# Designing a minibinder for an Elizabethkingia IPExxxVDY family protein

The target is an IPExxxVDY family protein from Elizabethkingia.

Target sequence: MNNIRINVISRIASDKNFFLDLLYAVDFLRREKKIDIKLNFIGAVYNYIIFDTLKRFTMVSGIEDLVSFTERSIPISEINKSDNDYYLNFSIGDFIGYSGIEATKKGFKTLFYNVDFEYNKKQYDSIVFLSGYKEFIEVLILLNEDKNKIDELIRLENKELVDQIFLDKETEIKLLSLI

Starting binder: GRFDPKERQLQLLELLESGAAKVRKIAQDGDIHTFHVEANGHSVTVSVDLDAREDPQIRNFKMTDAILDAVLDLLAQ

Computed backbone of the complex, before any changes:
């Protein structure tokens, strides 16, 4: 048993419907595949109707033991991480998200859940860019089957992303000197 | 819009090096940094929240991204 834990940094707010997708995925994996995935929601509660709905889902589905809520903001640098911890970045539009990039730089194995970004994803045959619920389920099944292989692929793609995004040190220093 | 932080930072660098835009820091109150931005004969003040606990390269990108937005807005006038 790999004790896989997915850490999600997001406010619990009314414009965020992906929370239920994640809960349904965890429930499905336990019921249908006998795979236990822990889900840790890190963020303040901005909408208690949404929060109560999520908690009620975990109770009715019998997955309260797999799901936790911090109910407060915690910086990524303060989140305890292990070899079983993954960071799930969620973005809407074509924005990849600064928090996912920061998580990657901090050494998290990072996945990017990007339901609305179909054309951004088309350029990559990727294990880390998940266009939706089906791909999220699939990567978790693969992790349960062969964690070491999938972790190697995740780390490689995470490194490639960071290397593509940031300026080299000398160019960055030059830019900053003009500000 | 497309997310390409390297391309945006290079665009700002070109604008500053050529003299098409000028920027100077004019204030800081805690995490709020304020810049004077000039381009196309116009100017504006930009304030950016740069969390000291955040990764330095992410903070630098947020700062330069906000400055570039202001520069492009002024150039469009």
């Amino acid at each position: 048993m790999n004790n896989i834990r997915i850490n999600v940094i997001s406010r619990i707010a009314s414009d965020k419907n992906f929370f239920l997708d994640l809960l349904y995925a965890v429930d499905f994996l336990r019921r249908e595949k006998k795979i236990d995935i822990k889900l840790n929601f890190i963020g303040a509660v901005y909408n208690y109707i949404i929060f109560d709905t999520l908690k009620r889902f975990t109770m009715v589905s019998g997955i309260e033991d797999l799901v936790s809520f911090t109910e407060r903001s915690i910086p990524i640098s303060e989140i305890n991480k292990s070899d079983n911890d993954y960071y799930l970045n969620f973005s809407i539009g074509d924005f990849i998200g600064y928090s996912g990039i920061e998580a990657t730089k901090k050494g998290f194995k990072t996945l990017f859940y990007n339901v609305d970004f179909e054309y951004n994803k088309k350029q990559y045959d990727s294990i880390v860019f998940l266009s939706g619920y089906k791909e999220f389920i699939e990567v978790l099944i693969l992790l349960n089957e062969d964690k070491n292989k999938i972790d190697e692929l995740i780390r490689l793609e995470n490194k490639e992303l960071v290397d593509q995004i940031f300026l080299d040190k000398e160019t960055e220093i030059k830019l900053l000197s003009l500000i | 819009g497309r997310f390409d932080p390297k391309e945006r930072q290079l665009q700002l660098l070109e604008l500053l090096e050529s003299g098409a835009a000028k920027v100077r820091k004019i204030a800081q109150d805690g995490d709020i940094h304020t810049f004077h931005v000039e381009a196309n004969g116009h100017s504006v003040t930009v304030s950016v929240d740069l969390d000291a606990r955040e990764d330095p390269q992410i903070r630098n990108f947020k700062m330069t991204d906000a400055i570039l937005d202001a520069v492009l807005d002024l150039l469009a006038q």

All structures and binding effects described here are computed, not measured.

## K6R/R53L

Should K6R/R53L be considered a gain-of-binding variant?

Yes, it is predicted to gain binding. In the binder's first helix, Lys6 hydrogen-bonds to the backbone of target Gln164; Arg6, with its branched tip, bonds to the backbone at Asp163 and Phe166 instead. Binder loop residue Arg53 has no lasting contact, whereas Leu53 rests against target Tyr98 and Ser99, plausibly covering part of the aromatic ring. The binder also shifts, so neither substitution can take sole credit. Both are carried forward.

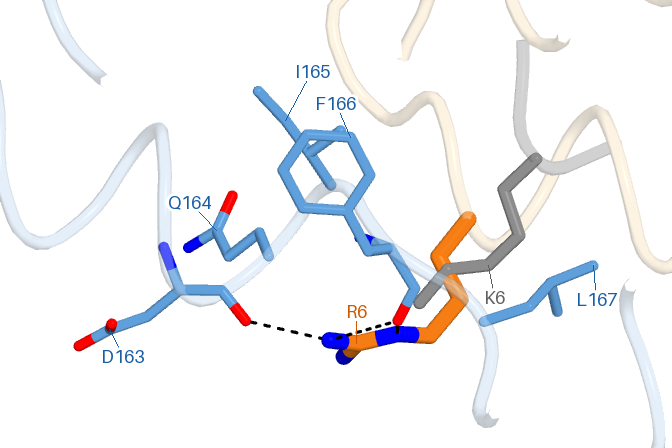
K6R beside target residues Asp163 to Leu167, with the old side chain gray, the new one orange and the target blue. The close-ups each come from a single predicted structure, whose polar contacts are dashed; the discussion ignores those that don't recur across predictions.

## F3W/Q9V/K62I

Does F3W/Q9V/K62I leave binding unchanged?

No, predicted binding falls far below that of the best design so far. Near the binder's N-terminus, Phe3 contacts target Tyr119, Phe129 and Leu161, while Trp3 moves to Ile96 and Ile165. The shorter Val9 keeps target Leu167 but loses Leu175. In the second helix, Ile62 meets target Tyr98 as lysine does, but binder Asp65 loses its hydrogen bond to that tyrosine. Several losses may add up.

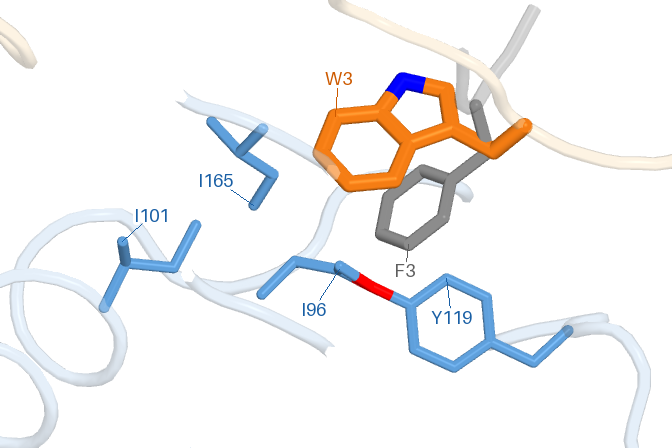
F3W with target Ile96, Ile101, Tyr119 and Ile165, the old binder overlaid on the new pose.

## G1K/R2W/L16Y

With G1K/R2W/L16Y, does the binder become less sticky toward the target?

Yes, it is predicted to be less sticky. Lys1 only grazes target Lys122. Trp2 lies against target Ile96 and Asn120, giving up arginine's hydrogen bond to the Asp94 backbone. In the first helix, Tyr16 extends leucine's contact with target Leu178 to Leu175 and Ile179. The added surface apparently fails to offset the costs, which may include that lost bond.

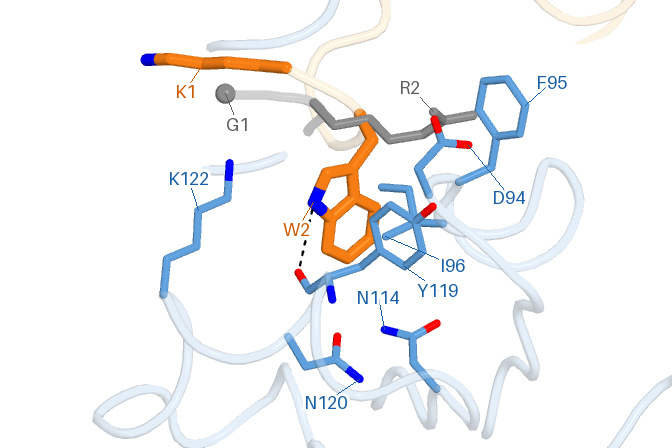
R2W and G1K near target Asp94, Phe95, Ile96, Asn120 and Lys122.

## G1W/K62D/D65F

Would you expect G1W/K62D/D65F to destabilise the binder–target complex?

Yes, the complex is likely destabilised. Trp1 spreads over target Asp94 to Ile96, Phe117 and Tyr119, where glycine has no steady partner. In the second helix, Asp62 gains a hydrogen bond to target Tyr98, but Phe65 cannot make the one Asp65 provides and scarcely reaches the ring. Binder Thr64 also leaves target Leu175. Disturbing this helix may outweigh the new terminal contacts.

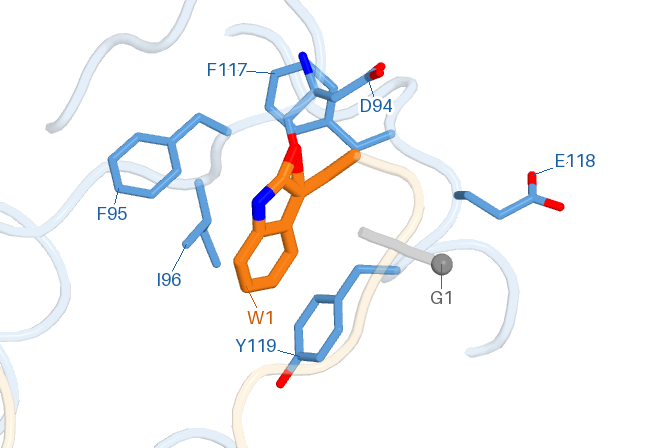
G1W with target Asp94 to Ile96 and Phe117 to Tyr119, the old binder overlaid on the new pose.

## R2M/L53W/Q57I

Does R2M/L53W/Q57I give better affinity than the best design so far?

No, predicted affinity is poorer. Met2 loses arginine's hydrogen bond to target Asp94. The bulkier Trp53 keeps target Tyr98 but not Ser99. In the second helix, Ile57 still touches target Phe166 but cannot bond to Lys105 as glutamine does. Binder Asp65 also loses Tyr98. The combined loss of polar contacts is a possible cause.

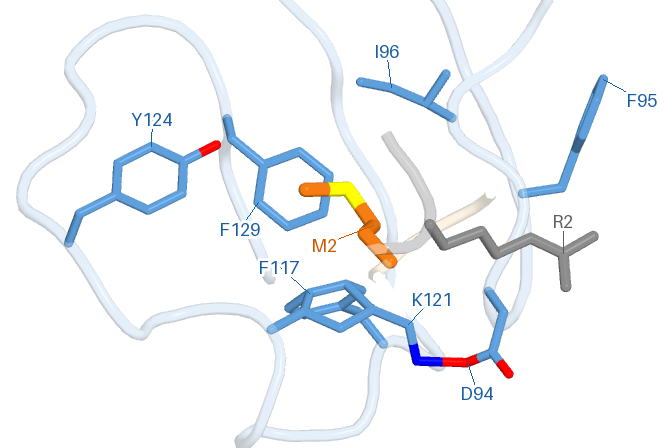
R2M near target Asp94, Phe95, Ile96 and Phe117.

## P5V/Q57M

Should P5V/Q57M count as a gain-of-binding variant?

No, the predicted effect is about neutral. Early in the first helix, Val5 keeps proline's contact with target Ile165 and adds Phe166. Met57 stays against target Phe166 without the hydrogen bond to Lys105. That bond therefore seems dispensable, unless the extra nonpolar contact compensates. The best design so far is retained.

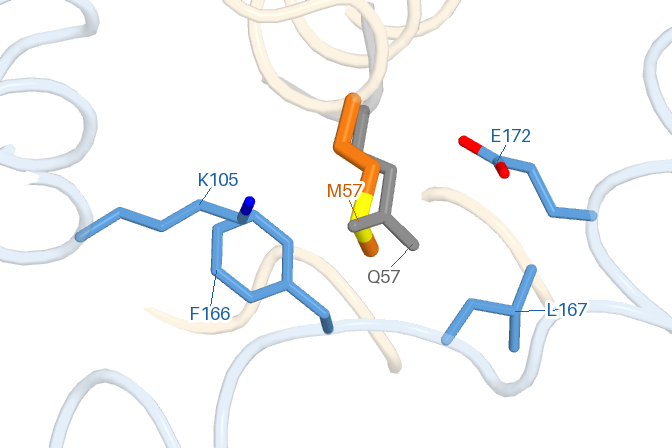
Q57M with target Lys105, Phe166, Leu167 and Glu172.

## F3S/L13F

Does F3S/L13F leave binding unchanged?

No, predicted binding goes up. Ser3 gives up phenylalanine's contacts and merely brushes target Phe95. In the first helix, Phe13 keeps leucine's partners, target Lys174 and Leu175, and also reaches Thr171 and Leu178. Binder Gln57 gains a hydrogen bond to target Glu172, while binder Glu17 loses its salt bridge to Lys174. Broader coverage of the target helix could help, as could a less bulky N-terminus. Both substitutions are carried forward.

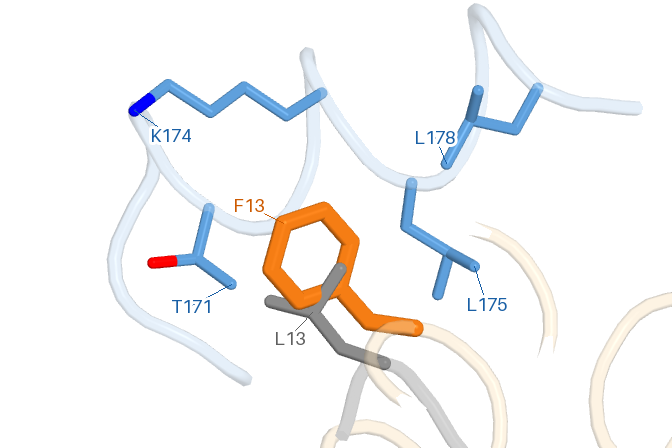
L13F with target Thr171, Lys174, Leu175 and Leu178.

## F13W/K62F

Does F13W/K62F make the binder less sticky toward the target?

Yes, it is predicted to be much less sticky. Despite its size, Trp13 touches only target Lys174 and Leu175, losing Thr171 and Leu178. Phe62 finds no partner beyond target Tyr98, and the bond from binder Gln57 to target Glu172 disappears. The double ring may fit poorly at position 13, though Phe62 could share the blame.

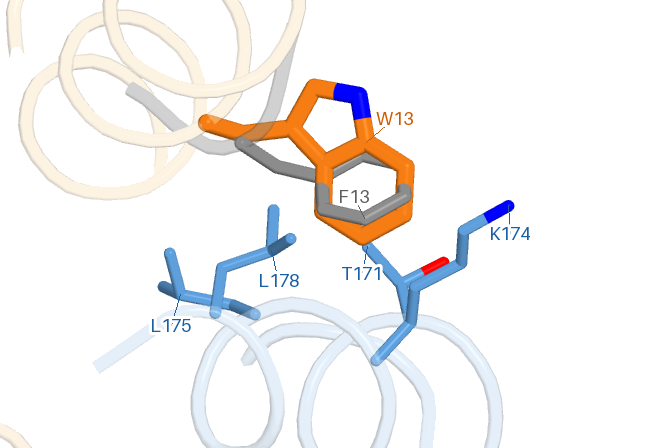
F13W with target Thr171, Lys174, Leu175 and Leu178.

## F13L/I58V/F61M

Would you expect F13L/I58V/F61M to destabilise the complex?

No, the complex is likely stabilised. Leu13 returns to target Lys174 and Leu175, and binder Glu17 recovers its salt bridge. In the second helix, Val58 keeps target Tyr98, Glu102 and Phe166 but releases Ile101 and Lys105. Met61 keeps target Tyr98, Ile165 and Phe166 but releases Ile96. Binder Asn60 gains a hydrogen bond to target Glu172, although binder Arg6 loses its bonds to Asp163 and Phe166. A smaller valine and a flexible methionine may let the helix settle more comfortably. All three substitutions are carried forward.

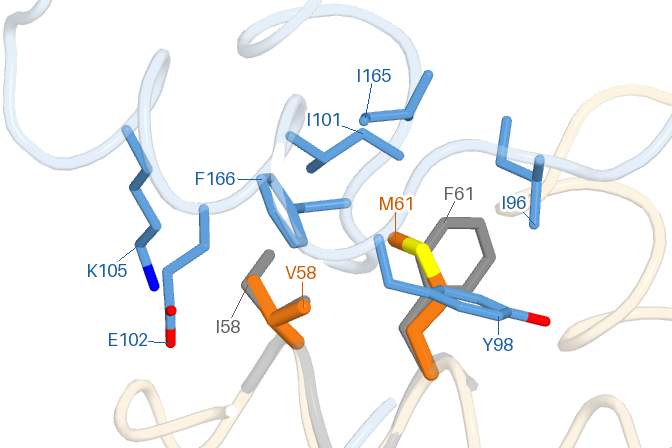
I58V and F61M among target Ile96, Tyr98, Ile101, Glu102, Lys105, Ile165 and Phe166.

## G1S/V58I

Does G1S/V58I improve affinity over the best design so far?

No, predicted affinity is poorer. Ser1 loses glycine's faint contact with target Asp94. Ile58 keeps valine's partners and regains target Ile101, so the contacts offer no clear explanation. Together with the previous design, this suggests that valine suits the space better, although an effect of Ser1 cannot be excluded.

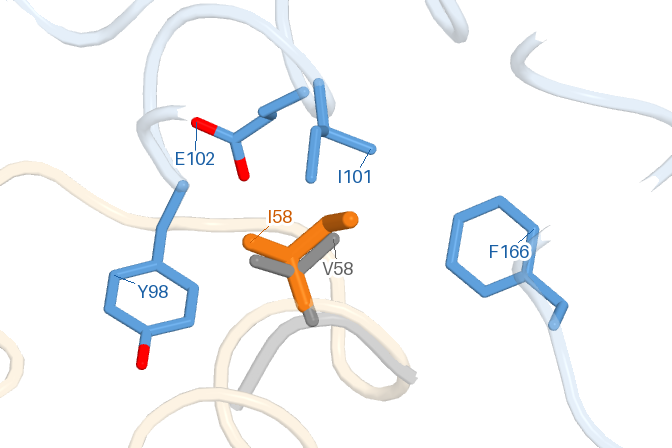
V58I with target Tyr98, Ile101, Glu102 and Phe166.

## L12W/V23D

Is L12W/V23D a gain-of-binding variant?

No, it is predicted to lose binding. Leu12 in the binder's first helix sits against target Leu175, and Val23 in its first strand against Ile179. Trp12 and Asp23 hardly touch these partners, and binder Asn60 loses target Glu172 and Leu176. A bulky ring and a negative charge both seem poor matches for this aliphatic patch.

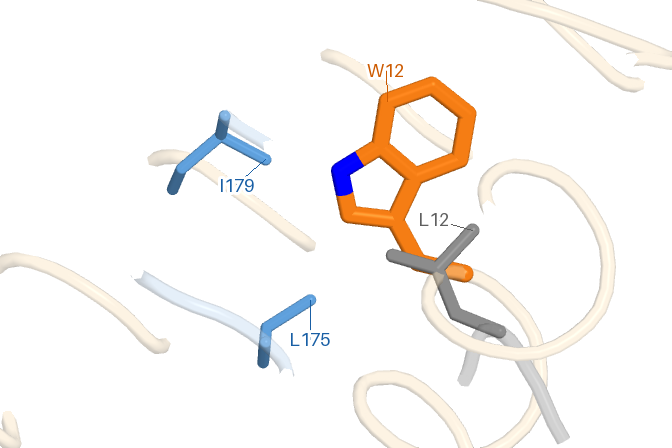
L12W with target Leu175 and Ile179.

## F35W/L53F

Does F35W/L53F leave binding unchanged?

Yes, predicted binding is essentially unchanged. In the second strand, Trp35 exchanges phenylalanine's nonpolar contact with target Ile179 for a hydrogen bond to its backbone. Phe53 keeps target Tyr98 and adds Ser99 and Glu102. Meanwhile binder Arg6 loses target Leu167, and binder Val58 loses Phe166. Gains and losses may cancel, and neither substitution is kept.

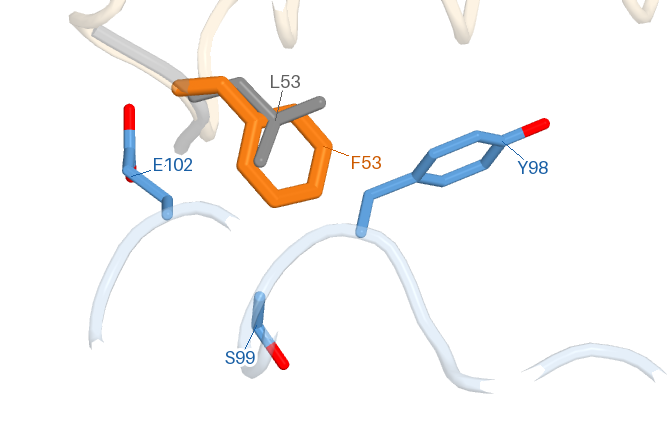
L53F with target Tyr98, Ser99 and Glu102.

## L13I/L53F/E54L

With L13I/L53F/E54L, does the binder become less sticky?

Yes, it is predicted to be less sticky. Ile13 keeps target Leu175 but loses Lys174. In the binder's loop, Glu54 hydrogen-bonds to target Ser77 and, through its backbone, to Glu102; Leu54 makes none of these bonds. Phe53 now leaves target Tyr98 and only skims Glu102 and Lys106. Because Phe53 appears tolerated in the previous design, the lost polar anchor or the branching of Ile13 is the likelier cause.

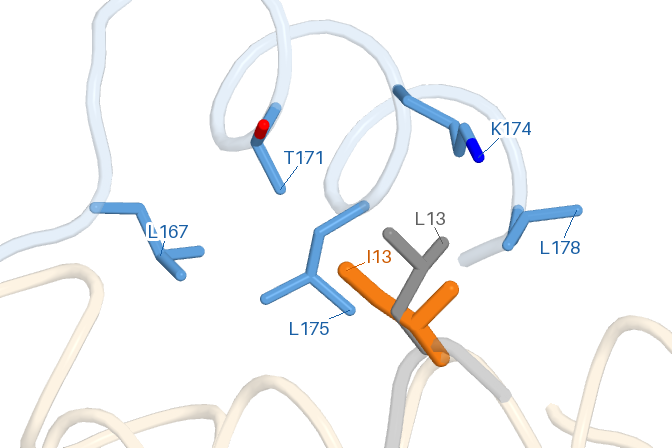
L13I with target Leu167, Thr171, Lys174, Leu175 and Leu178.

## L13Y/L16F/A52V

Would you expect L13Y/L16F/A52V to destabilise the complex?

No, its stability likely stays about the same. Tyr13 adds target Leu178 to leucine's contacts, and Phe16 adds Leu175 and Ile179. In the loop, Val52 remains as peripheral as alanine. Binder Glu17 loses its salt bridge to target Lys174, as it does beside Phe13, which may offset the wider coverage. These substitutions are not kept.

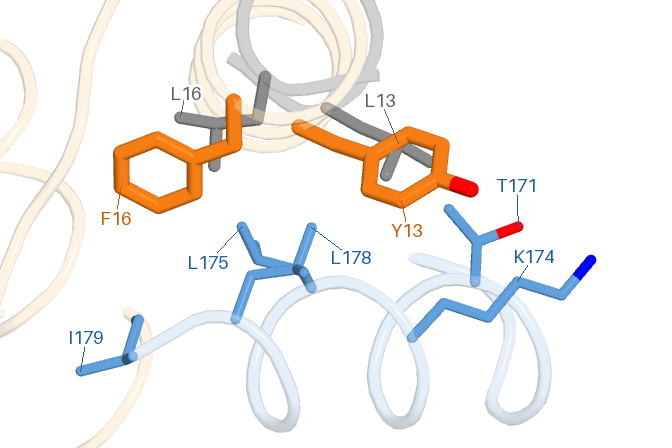
L13Y and L16F with target Thr171, Lys174, Leu175, Leu178 and Ile179.

## D4Q/K62E

Does D4Q/K62E give better affinity than the best design so far?

No, predicted affinity is about equal. Just before the first helix, Asp4 touches target Tyr119 and hydrogen-bonds to Gln164, while Gln4 has no lasting partner. Glu62 lies against target Tyr98 as lysine does, and binder Glu54 gains a bond to the target's Ile76 backbone. Neither Asp4 nor a positive charge at position 62 appears essential. Both changes are set aside.

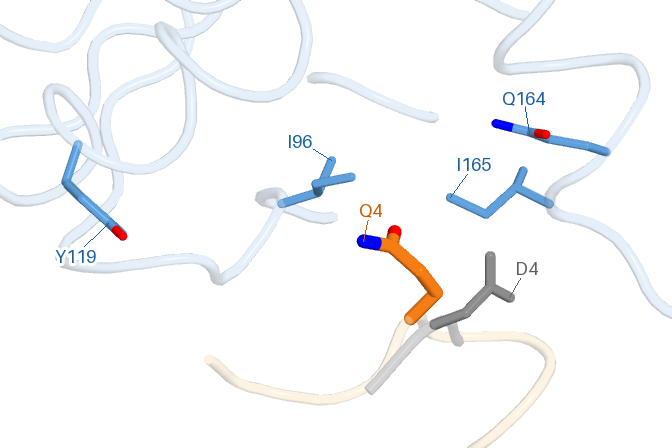
D4Q with target Ile96, Tyr119, Gln164 and Ile165.

## P5Q/E17Q

Should P5Q/E17Q be considered a gain-of-binding variant?

No, predicted binding is about neutral. Gln5 keeps proline's contact with target Ile165 and adds Phe95. Uncharged Gln17 gives up the salt bridge to target Lys174 and only brushes Leu178. That bridge may be worth little, or Gln5 may make up for it. The best design so far stands.

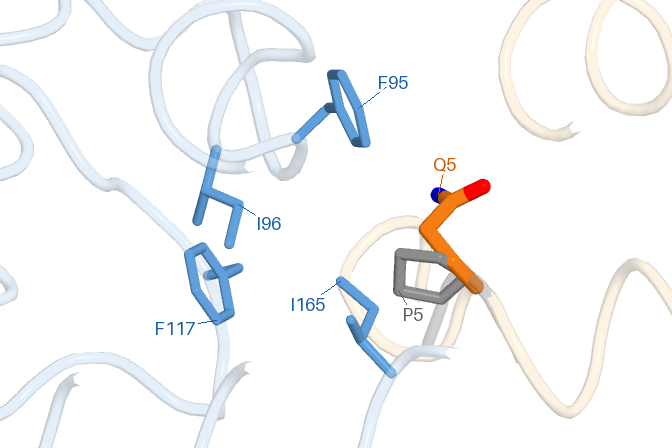
P5Q with target Phe95, Ile96, Phe117 and Ile165.

## D4N/Q57T

Does D4N/Q57T leave binding unchanged?

Yes, the prediction is about the same. Asn4 bonds to the backbone of target Gln164 and touches Ile165 instead of Tyr119. Thr57 keeps target Phe166 but, like Met57, makes no bond to Lys105, again suggesting that this bond is optional. Neither substitution is carried forward.

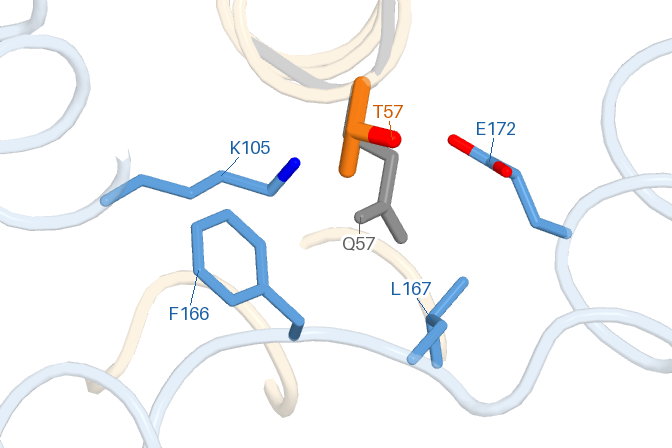
Q57T with target Lys105, Phe166, Leu167 and Glu172.

## The final design

The best design overall comes from the F13L/I58V/F61M step and differs from the start by F3S/K6R/I58V/F61M/R53L. It is predicted to bind far better than the starting binder, with a confidently modelled interface.

Final binder: GRSDPRERQLQLLELLESGAAKVRKIAQDGDIHTFHVEANGHSVTVSVDLDALEDPQVRNMKMTDAILDAVLDLLAQ

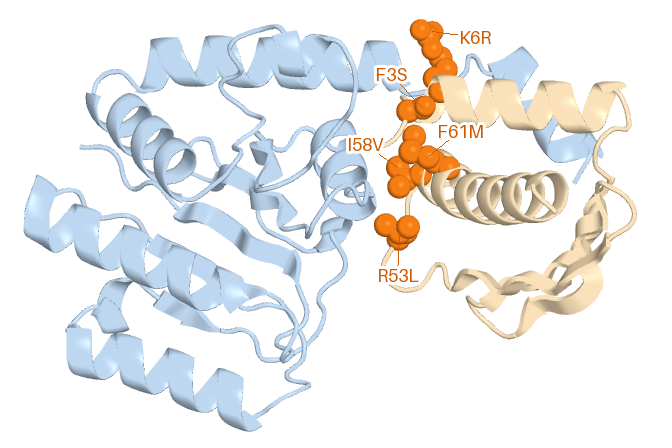
The final complex, with the target pale blue, the binder pale orange and side chains that differ from the start as orange spheres.

## What this target wants from a binder

The predictions favor moderately sized nonpolar side chains over two target patches, though every design changes several residues and individual preferences remain inferences. At target Tyr98, Ile165 and Phe166, the favored binder combination is Leu53, Val58 and Met61. Along target Leu175, Leu178 and Ile179, it is Leu12, Leu13 and Leu16, supported by Val23, Phe35 and Ile67. Phenylalanine or tyrosine also appears acceptable at position 13.

Around these patches, the predictions favor polar anchors: binder Arg6 at the backbone of target Gln164, binder Glu54 at target Ser77, binder Asn60 at target Glu172, and binder Asp65 at target Tyr98. Binder positions 4, 5, 17 and 57 seem more forgiving, and a small serine suffices at position 3.

The predictions argue against bulky residues at the binder's N-terminus, tryptophan at positions 12 or 13, a charge at position 23, and hydrophobic replacements at positions 54, 62 or 65. A larger side chain that touches more of this target is often not predicted to bind it better.